Student: The target is a nucleotidyltransferase domain-containing protein from Bacillota: MKFGISGDTLSIIISTLREFAEIKKASVFGSRALGNYKNGSDIDLVVFGPEVTTEIINLLSIKLNEELSLPYYFDVIHYETLDSKELKEHVDTFAKGFYP

The starting nanobody, numbered sequentially, is: EVQLLESGGGEVQPGGSLRLSCAASGFTSGKIINSWYRQAPGKQREWVSVIFDPRAPAYAESVKGRFTISRDNAKNTLYLQMSSLRAEDTAVYYCVRIVMIREGYVVTAPSYWGQGTLVTVKP

Folding the sequences together gives this model.
Amino acid sequence: MKFGISGDTLSIIISTLREFAEIKKASVFGSRALGNYKNGSDIDLVVFGPEVTTEIINLLSIKLNEELSLPYYFDVIHYETLDSKELKEHVDTFAKGFYP
Amino acid sequence: EVQLLESGGGEVQPGGSLRLSCAASGFTSGKIINSWYRQAPGKQREWVSVIFDPRAPAYAESVKGRFTISRDNAKNTLYLQMSSLRAEDTAVYYCVRIVMIREGYVVTAPSYWGQGTLVTVKP
Repeated sequence: MKFGISGDTLSIIISTLREFAEIKKASVFGSRALGNYKNGSDIDLVVFGPEVTTEIINLLSIKLNEELSLPYYFDVIHYETLDSKELKEHVDTFAKGFYP
Repeated sequence: EVQLLESGGGEVQPGGSLRLSCAASGFTSGKIINSWYRQAPGKQREWVSVIFDPRAPAYAESVKGRFTISRDNAKNTLYLQMSSLRAEDTAVYYCVRIVMIREGYVVTAPSYWGQGTLVTVKP
């Protein structure tokens, strides 16, 4: 298990990310990246790519949260358009890459 | 609309302790990430500690083992317990709140800063 996520679930997440060519990298951040998560904690994902649009984030989020019947809730953010310098700093420091 | 007010700063001798508080007002919806930053005279602002929802704390290397971040959700208050204080800990300490707001599937993350509270560790 990585980040408290089964290998099967992580493989599904990776396959889903791969559907979007604009997404160049993805990382987990927050409590799951720090290893100090609670059962039922959301999965906080950050995706990277200069061509990632709001529409791509919406489509990815719908797949992860609605269509794939995964037992987690996903918060997906796009690094290049984050509106918080402080969150970017925390991602830079603590996020853990898992994709590609 | 979110307002943050730090308190608990003051003068202390080396090796001493202080507890900083940050009272938040204004209702927010979303996942909350709370941090402490500090700025020493003539230096750039630096990160000190963070606590992620639901309660995963992390610390800058310079303060690990000496500082403890905690949150009281009922009082909407963030704390920084500082111990074994050193002259290099002298700084204005700022409370910062990042609110991850979900609008449909879009997540935005505005940051809010307090006014700061001065901590002086005498030489």

Tutor: Every structure and change in binding here is a prediction, with no measurement behind it.

Student: What do D53N and P57Y in CDR2 do, with I98N and M100K in CDR3?

Tutor: Predicted affinity is far lower. Originally I98 rests against target E86 and L87, and M100 against target F29, while the CDR2 pair make only glancing contact. No reliable pose emerges, perhaps because two hydrophobic contacts turn polar.

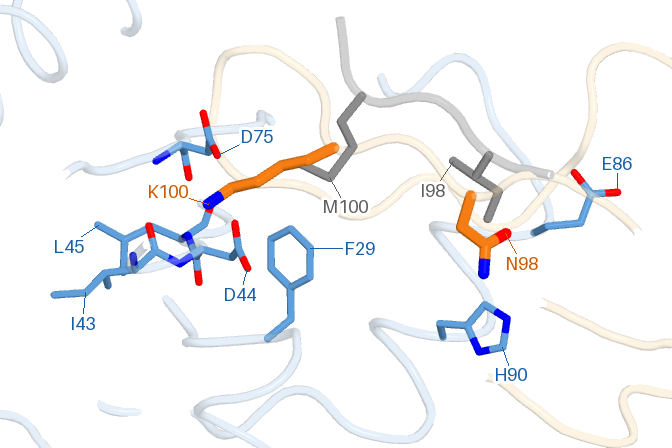
M100K and I98N overlaid on the earlier pose, with old side chains gray, new ones orange, and target residues, including F29 and E86, blue. In every panel, a dashed line is a polar contact in that particular model; the text follows the consensus of the predictions, so the two can differ.

Student: And I98H with P110K, both in CDR3?

Tutor: Again predicted affinity is much lower, and the binder cannot be placed confidently. P110 only grazes target D83, so disturbing I98's packing seems the likelier cause.

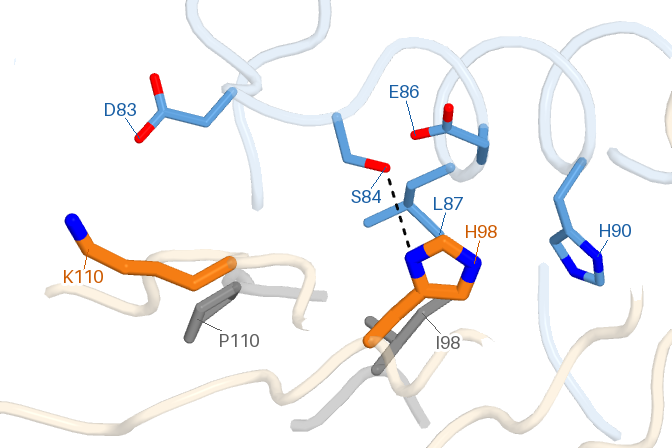
I98H and P110K beside target D83, E86 and L87.

Student: What about K31H in CDR1, P54D and A58I in CDR2, and V106S in CDR3?

Tutor: This candidate has far lower predicted affinity and no dependable pose. K31 forms salt bridges with target D42, D44 and D75, which a shorter, mostly neutral histidine probably cannot keep. P54's contact with target K38 and A58's with target F94 may also suffer.

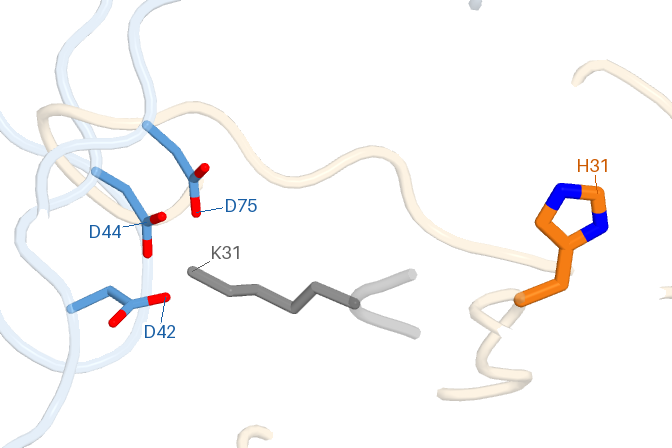
K31H overlaid on the earlier pose, near target D42, D44 and D75.

Student: Suppose K31H comes with V50L in CDR2, and I98Y and Y105L in CDR3?

Tutor: Predicted affinity falls steeply, leaving the pose uncertain. Besides K31 and I98, this alters V50, which lies against target H90 and F94, and removes the Y105 hydroxyl near target E66. The blame cannot be divided.

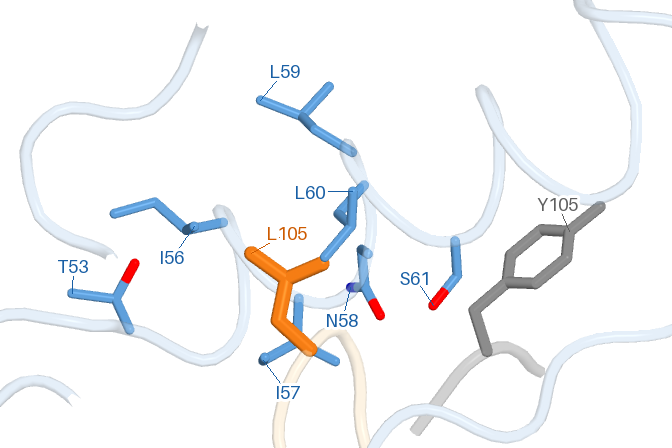
Y105L overlaid on the earlier pose, with target I57, N58 and S61.

Student: How do Y105D and P110A fare?

Tutor: Predicted affinity is essentially unchanged, so the start remains the baseline. Tyrosine covers target S61, I62 and E66 and hydrogen-bonds to E66. Aspartate brings a like charge near E66, but touches target N58 and I62 and makes a backbone hydrogen bond with S61, which may compensate. A110 has no lasting contact.

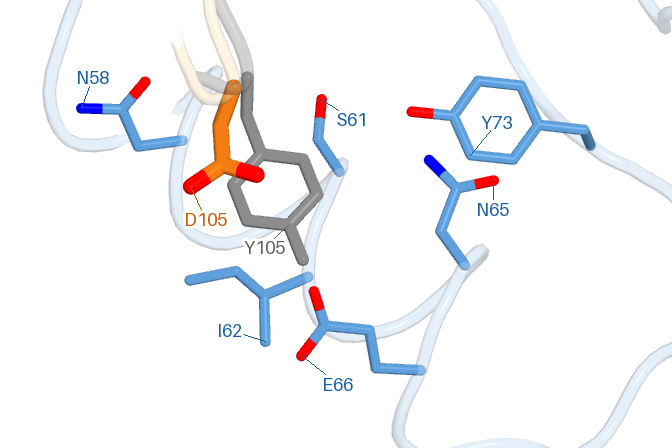
Y105D among target N58, S61, I62 and E66.

Student: What of P54D with V107I in CDR3?

Tutor: Predicted affinity is higher, and this becomes the baseline. Valine touches target I77, while the larger isoleucine also reaches target D75, plausibly filling space better. D54 gives up proline's contact with target K38 without a steady replacement, so its contribution is unclear.

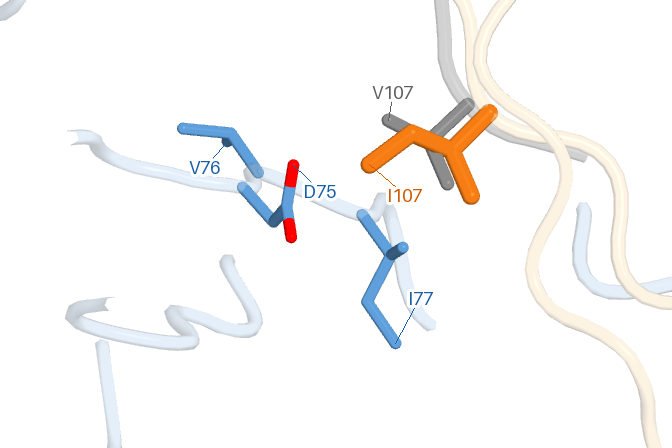
V107I against target D75, V76 and I77.

Student: Then A56V in CDR2 with R102Q in CDR3?

Tutor: Predicted affinity hardly moves, and neither is kept. Glutamine loses arginine's salt bridges to target D42 and D75 but hydrogen-bonds to target Y73. Position 56 exchanges target L34 for target Y37. A new salt bridge from binder R45 to target E86 may offset the losses.

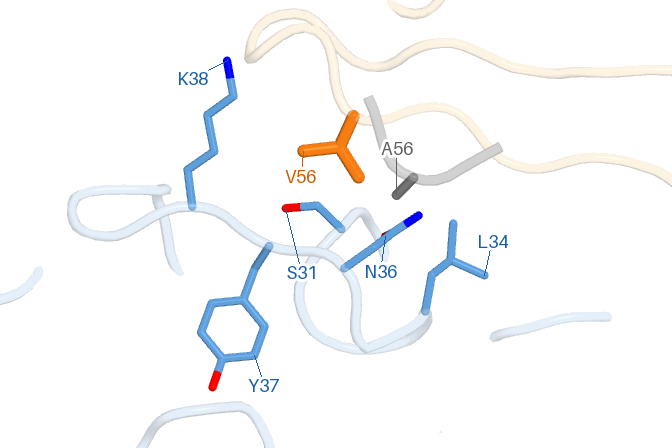
A56V near target S31, L34, N36 and Y37.

Student: And A58T with M100R?

Tutor: They give much lower predicted affinity and no trustworthy pose. A58 and M100 lie against target F94 and F29 respectively, and those rings may prefer nonpolar neighbours.

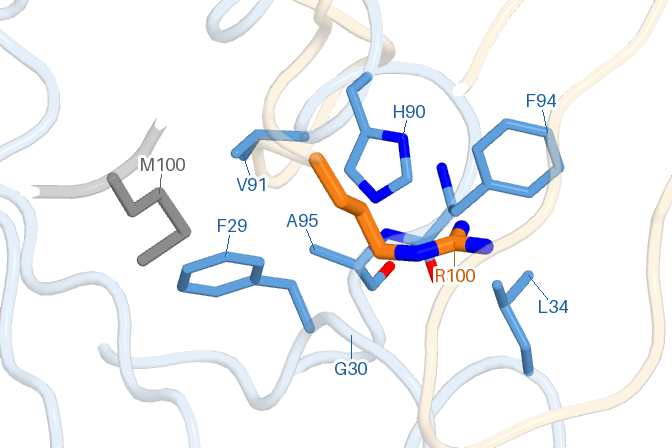
M100R overlaid on the earlier pose, with target F29, H90 and F94.

Student: What happens with F52W and R55I in CDR2, plus I98N and I107L?

Tutor: Predicted affinity drops sharply. N98 trades packing against target E86 and L87 for a hydrogen bond to S84, L107 loses target D75, and W52 swaps target D44 for H90. Binder R102 also loses its bridge to target D42. I55 removes a like charge beside target K38, apparently too little to compensate.

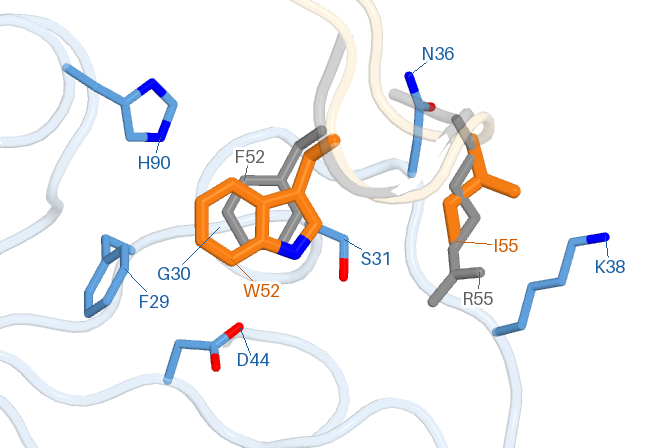
F52W and R55I with target F29, G30, K38 and H90.

Student: How about R102H and A109V in CDR3?

Tutor: Predicted affinity is far lower, with no settled pose. Histidine probably forfeits R102's salt bridges, but glutamine was tolerated there earlier, so that seems insufficient. Valine might crowd target D83, S84 and L87, which A109 just brushes.

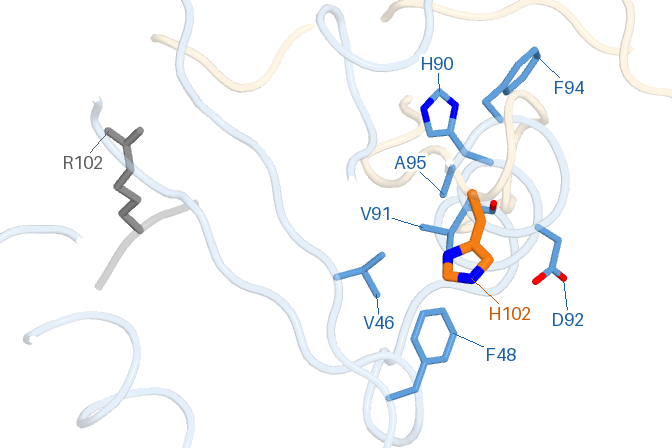
R102H overlaid on the earlier pose, with target H90, V91 and F94.

Student: What about R55H, Y105T, V106H and I107M?

Tutor: The result is much lower predicted affinity. T105 touches only target N58, abandoning tyrosine's spread over target S61, I62, N65 and E66, and M107 loses target D75. H55 gains target S31 and K38, while H106 holds nothing steadily. A weakened CDR3 fit is a plausible cause.

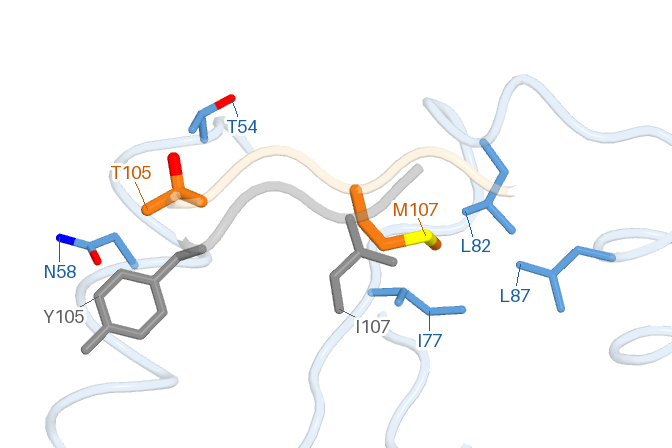
Y105T and I107M near target N58 and I77, with the old binder overlaid on the new pose.

Student: And N34S in CDR1 with I107V?

Tutor: Predicted affinity is lower. Binder position 34 has no steady contact either way, and valine here still touches target D75 and I77, so those contacts do not explain it. The result fits a preference for isoleucine without isolating one.

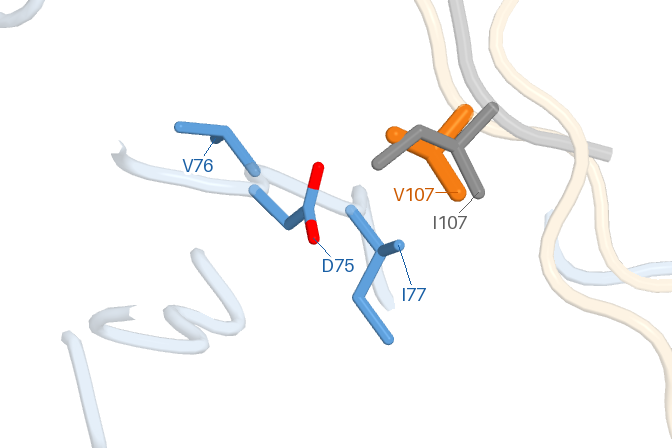
I107V beside target D75, V76 and I77.

Student: What does I33G in CDR1 do with F52P?

Tutor: It lowers predicted affinity greatly, and no convincing pose remains. F52's ring lies against target F29, G30 and D44, while I33 skims target L87 and H90. Glycine and proline could both remove packing and distort the loops.

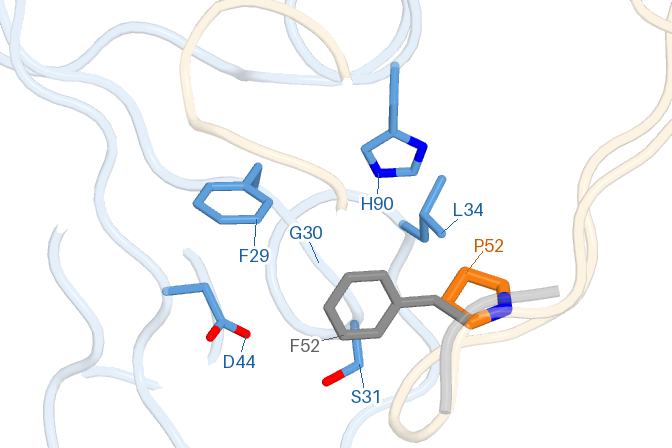
F52P overlaid on the earlier pose, with target F29, G30 and D44.

Student: How do P57T and A109S compare?

Tutor: Predicted affinity rises, and both join the baseline. Two faint contacts become hydrogen bonds: T57 makes a backbone bond with target N36, and S109 bonds to target D83. Small polar residues seem to suit these target loops, though binder F52 also shifts from target F29 to L34 and H90.

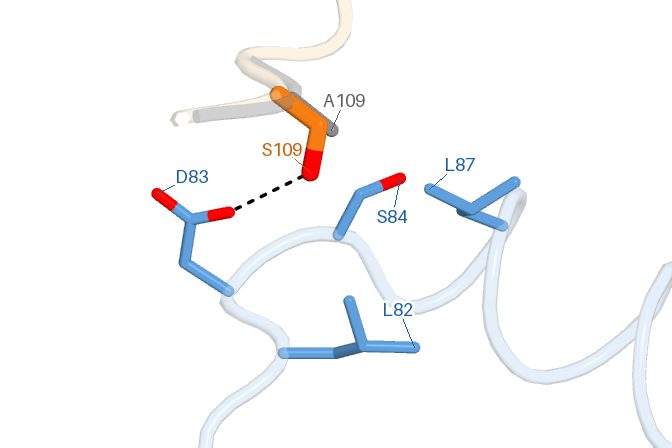
A109S beside target D83, S84 and L87.

Student: What about N34D, R55G, M100L and P110S?

Tutor: This candidate has higher predicted affinity and becomes the baseline. The substituted residues explain little: binder positions 34 and 55 have no steady contact before or after, S110 grazes target S84, and L100 merely brushes target L87 where methionine met F29 and D75. The gain may be indirect, since binder S35, W47 and V50 now engage target H90.

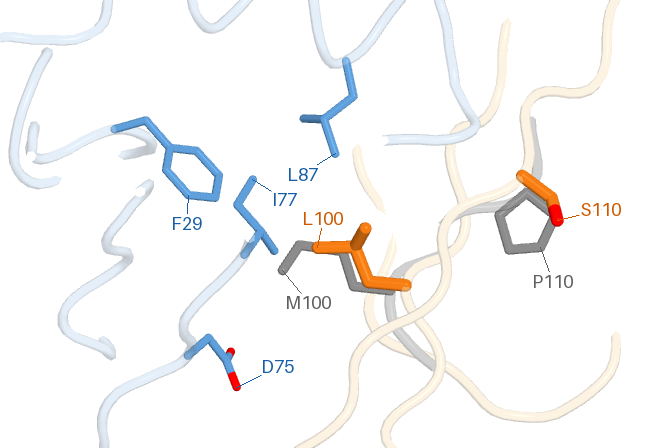
M100L and P110S with target F29, D75 and L87.

Student: And Y105M with S109Q?

Tutor: Predicted affinity goes down. Methionine still lies along the target helix but loses the hydrogen bond to E66. Q109 keeps serine's bonds to the backbone of target D83 and S84 and adds packing. Aspartate at 105 was tolerated without the E66 bond, so the cause is uncertain.

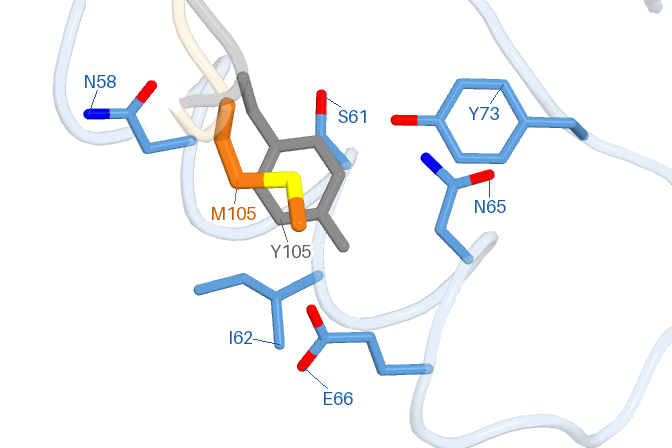
Y105M along target N58, S61, I62 and E66.

Student: What follows from K31T, F52V, T57A and I107E?

Tutor: Predicted affinity is far lower. T31 offers a hydrogen bond to target D75 in place of lysine's salt bridges, and E107 puts negative charge beside that same aspartate, probably a poor match. A57 loses the bond to target N36, while V52 retains target G30 and L34.

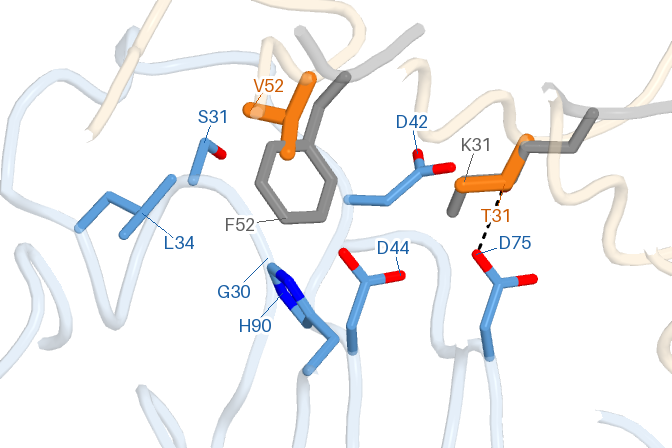
F52V and K31T with target G30, L34, D42, D44 and D75.

Student: How about A56H with R102F?

Tutor: They lower predicted affinity. F102 touches target D75 but cannot form arginine's salt bridges, and loses target Y73, which glutamine retained. H56 bonds to the backbone of target N36, but binder T57 loses its own bond there. Either substitution could be responsible.

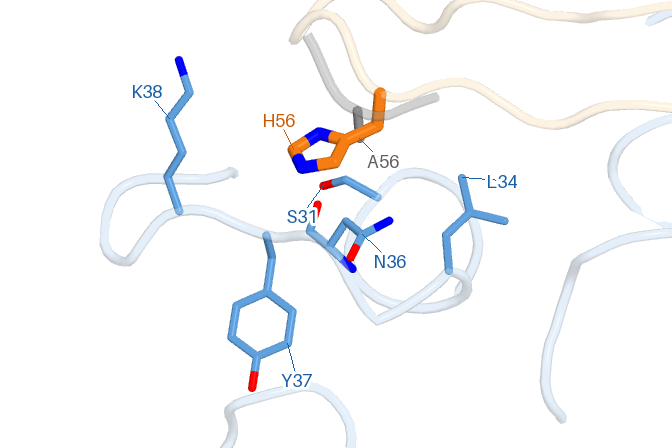
A56H near target S31, N36 and Y37.

Student: Which design is best overall?

Tutor: The one carrying N34D, P54D, R55G, P57T, M100L, V107I, A109S and P110S, with a confident pose and far higher predicted affinity than the start: EVQLLESGGGEVQPGGSLRLSCAASGFTSGKIIDSWYRQAPGKQREWVSVIFDDGATAYAESVKGRFTISRDNAKNTLYLQMSSLRAEDTAVYYCVRIVLIREGYVITSSSYWGQGTLVTVKP

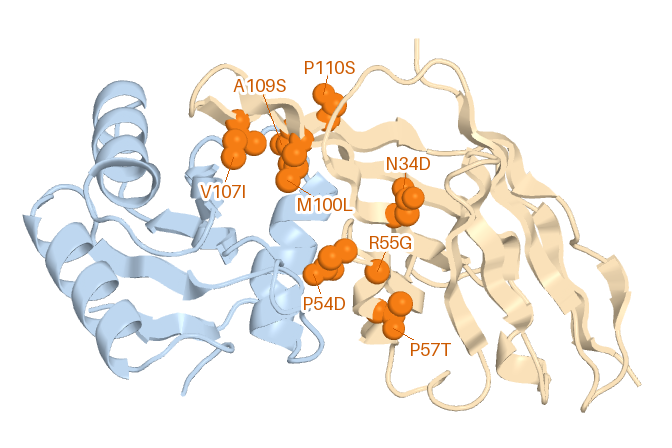
The whole final complex, with the target pale blue, the binder pale orange and side chains that differ from the start as orange spheres.

Student: So what does this target want from a binder?

Tutor: The predictions favor positive charge, from K31 and R102, facing target D42, D44 and D75. They favor hydrophobic packing, with F52 on target G30 and L34, I98 on target E86 and L87, and I107 on target D75 and I77. Y105 covers the target helix around I62, while the binder's framework Y37, W47 and W113 meet the one spanning E86 to F94. Small polar residues at binder positions 54, 57 and 109 supply hydrogen bonds, mostly to target loops.

They disfavor replacing K31, F52 or I98, positive charge at binder position 100 and negative charge at 107, while 102 and 105 tolerate some change. Because substitutions always come in groups here, each single-position preference remains an inference.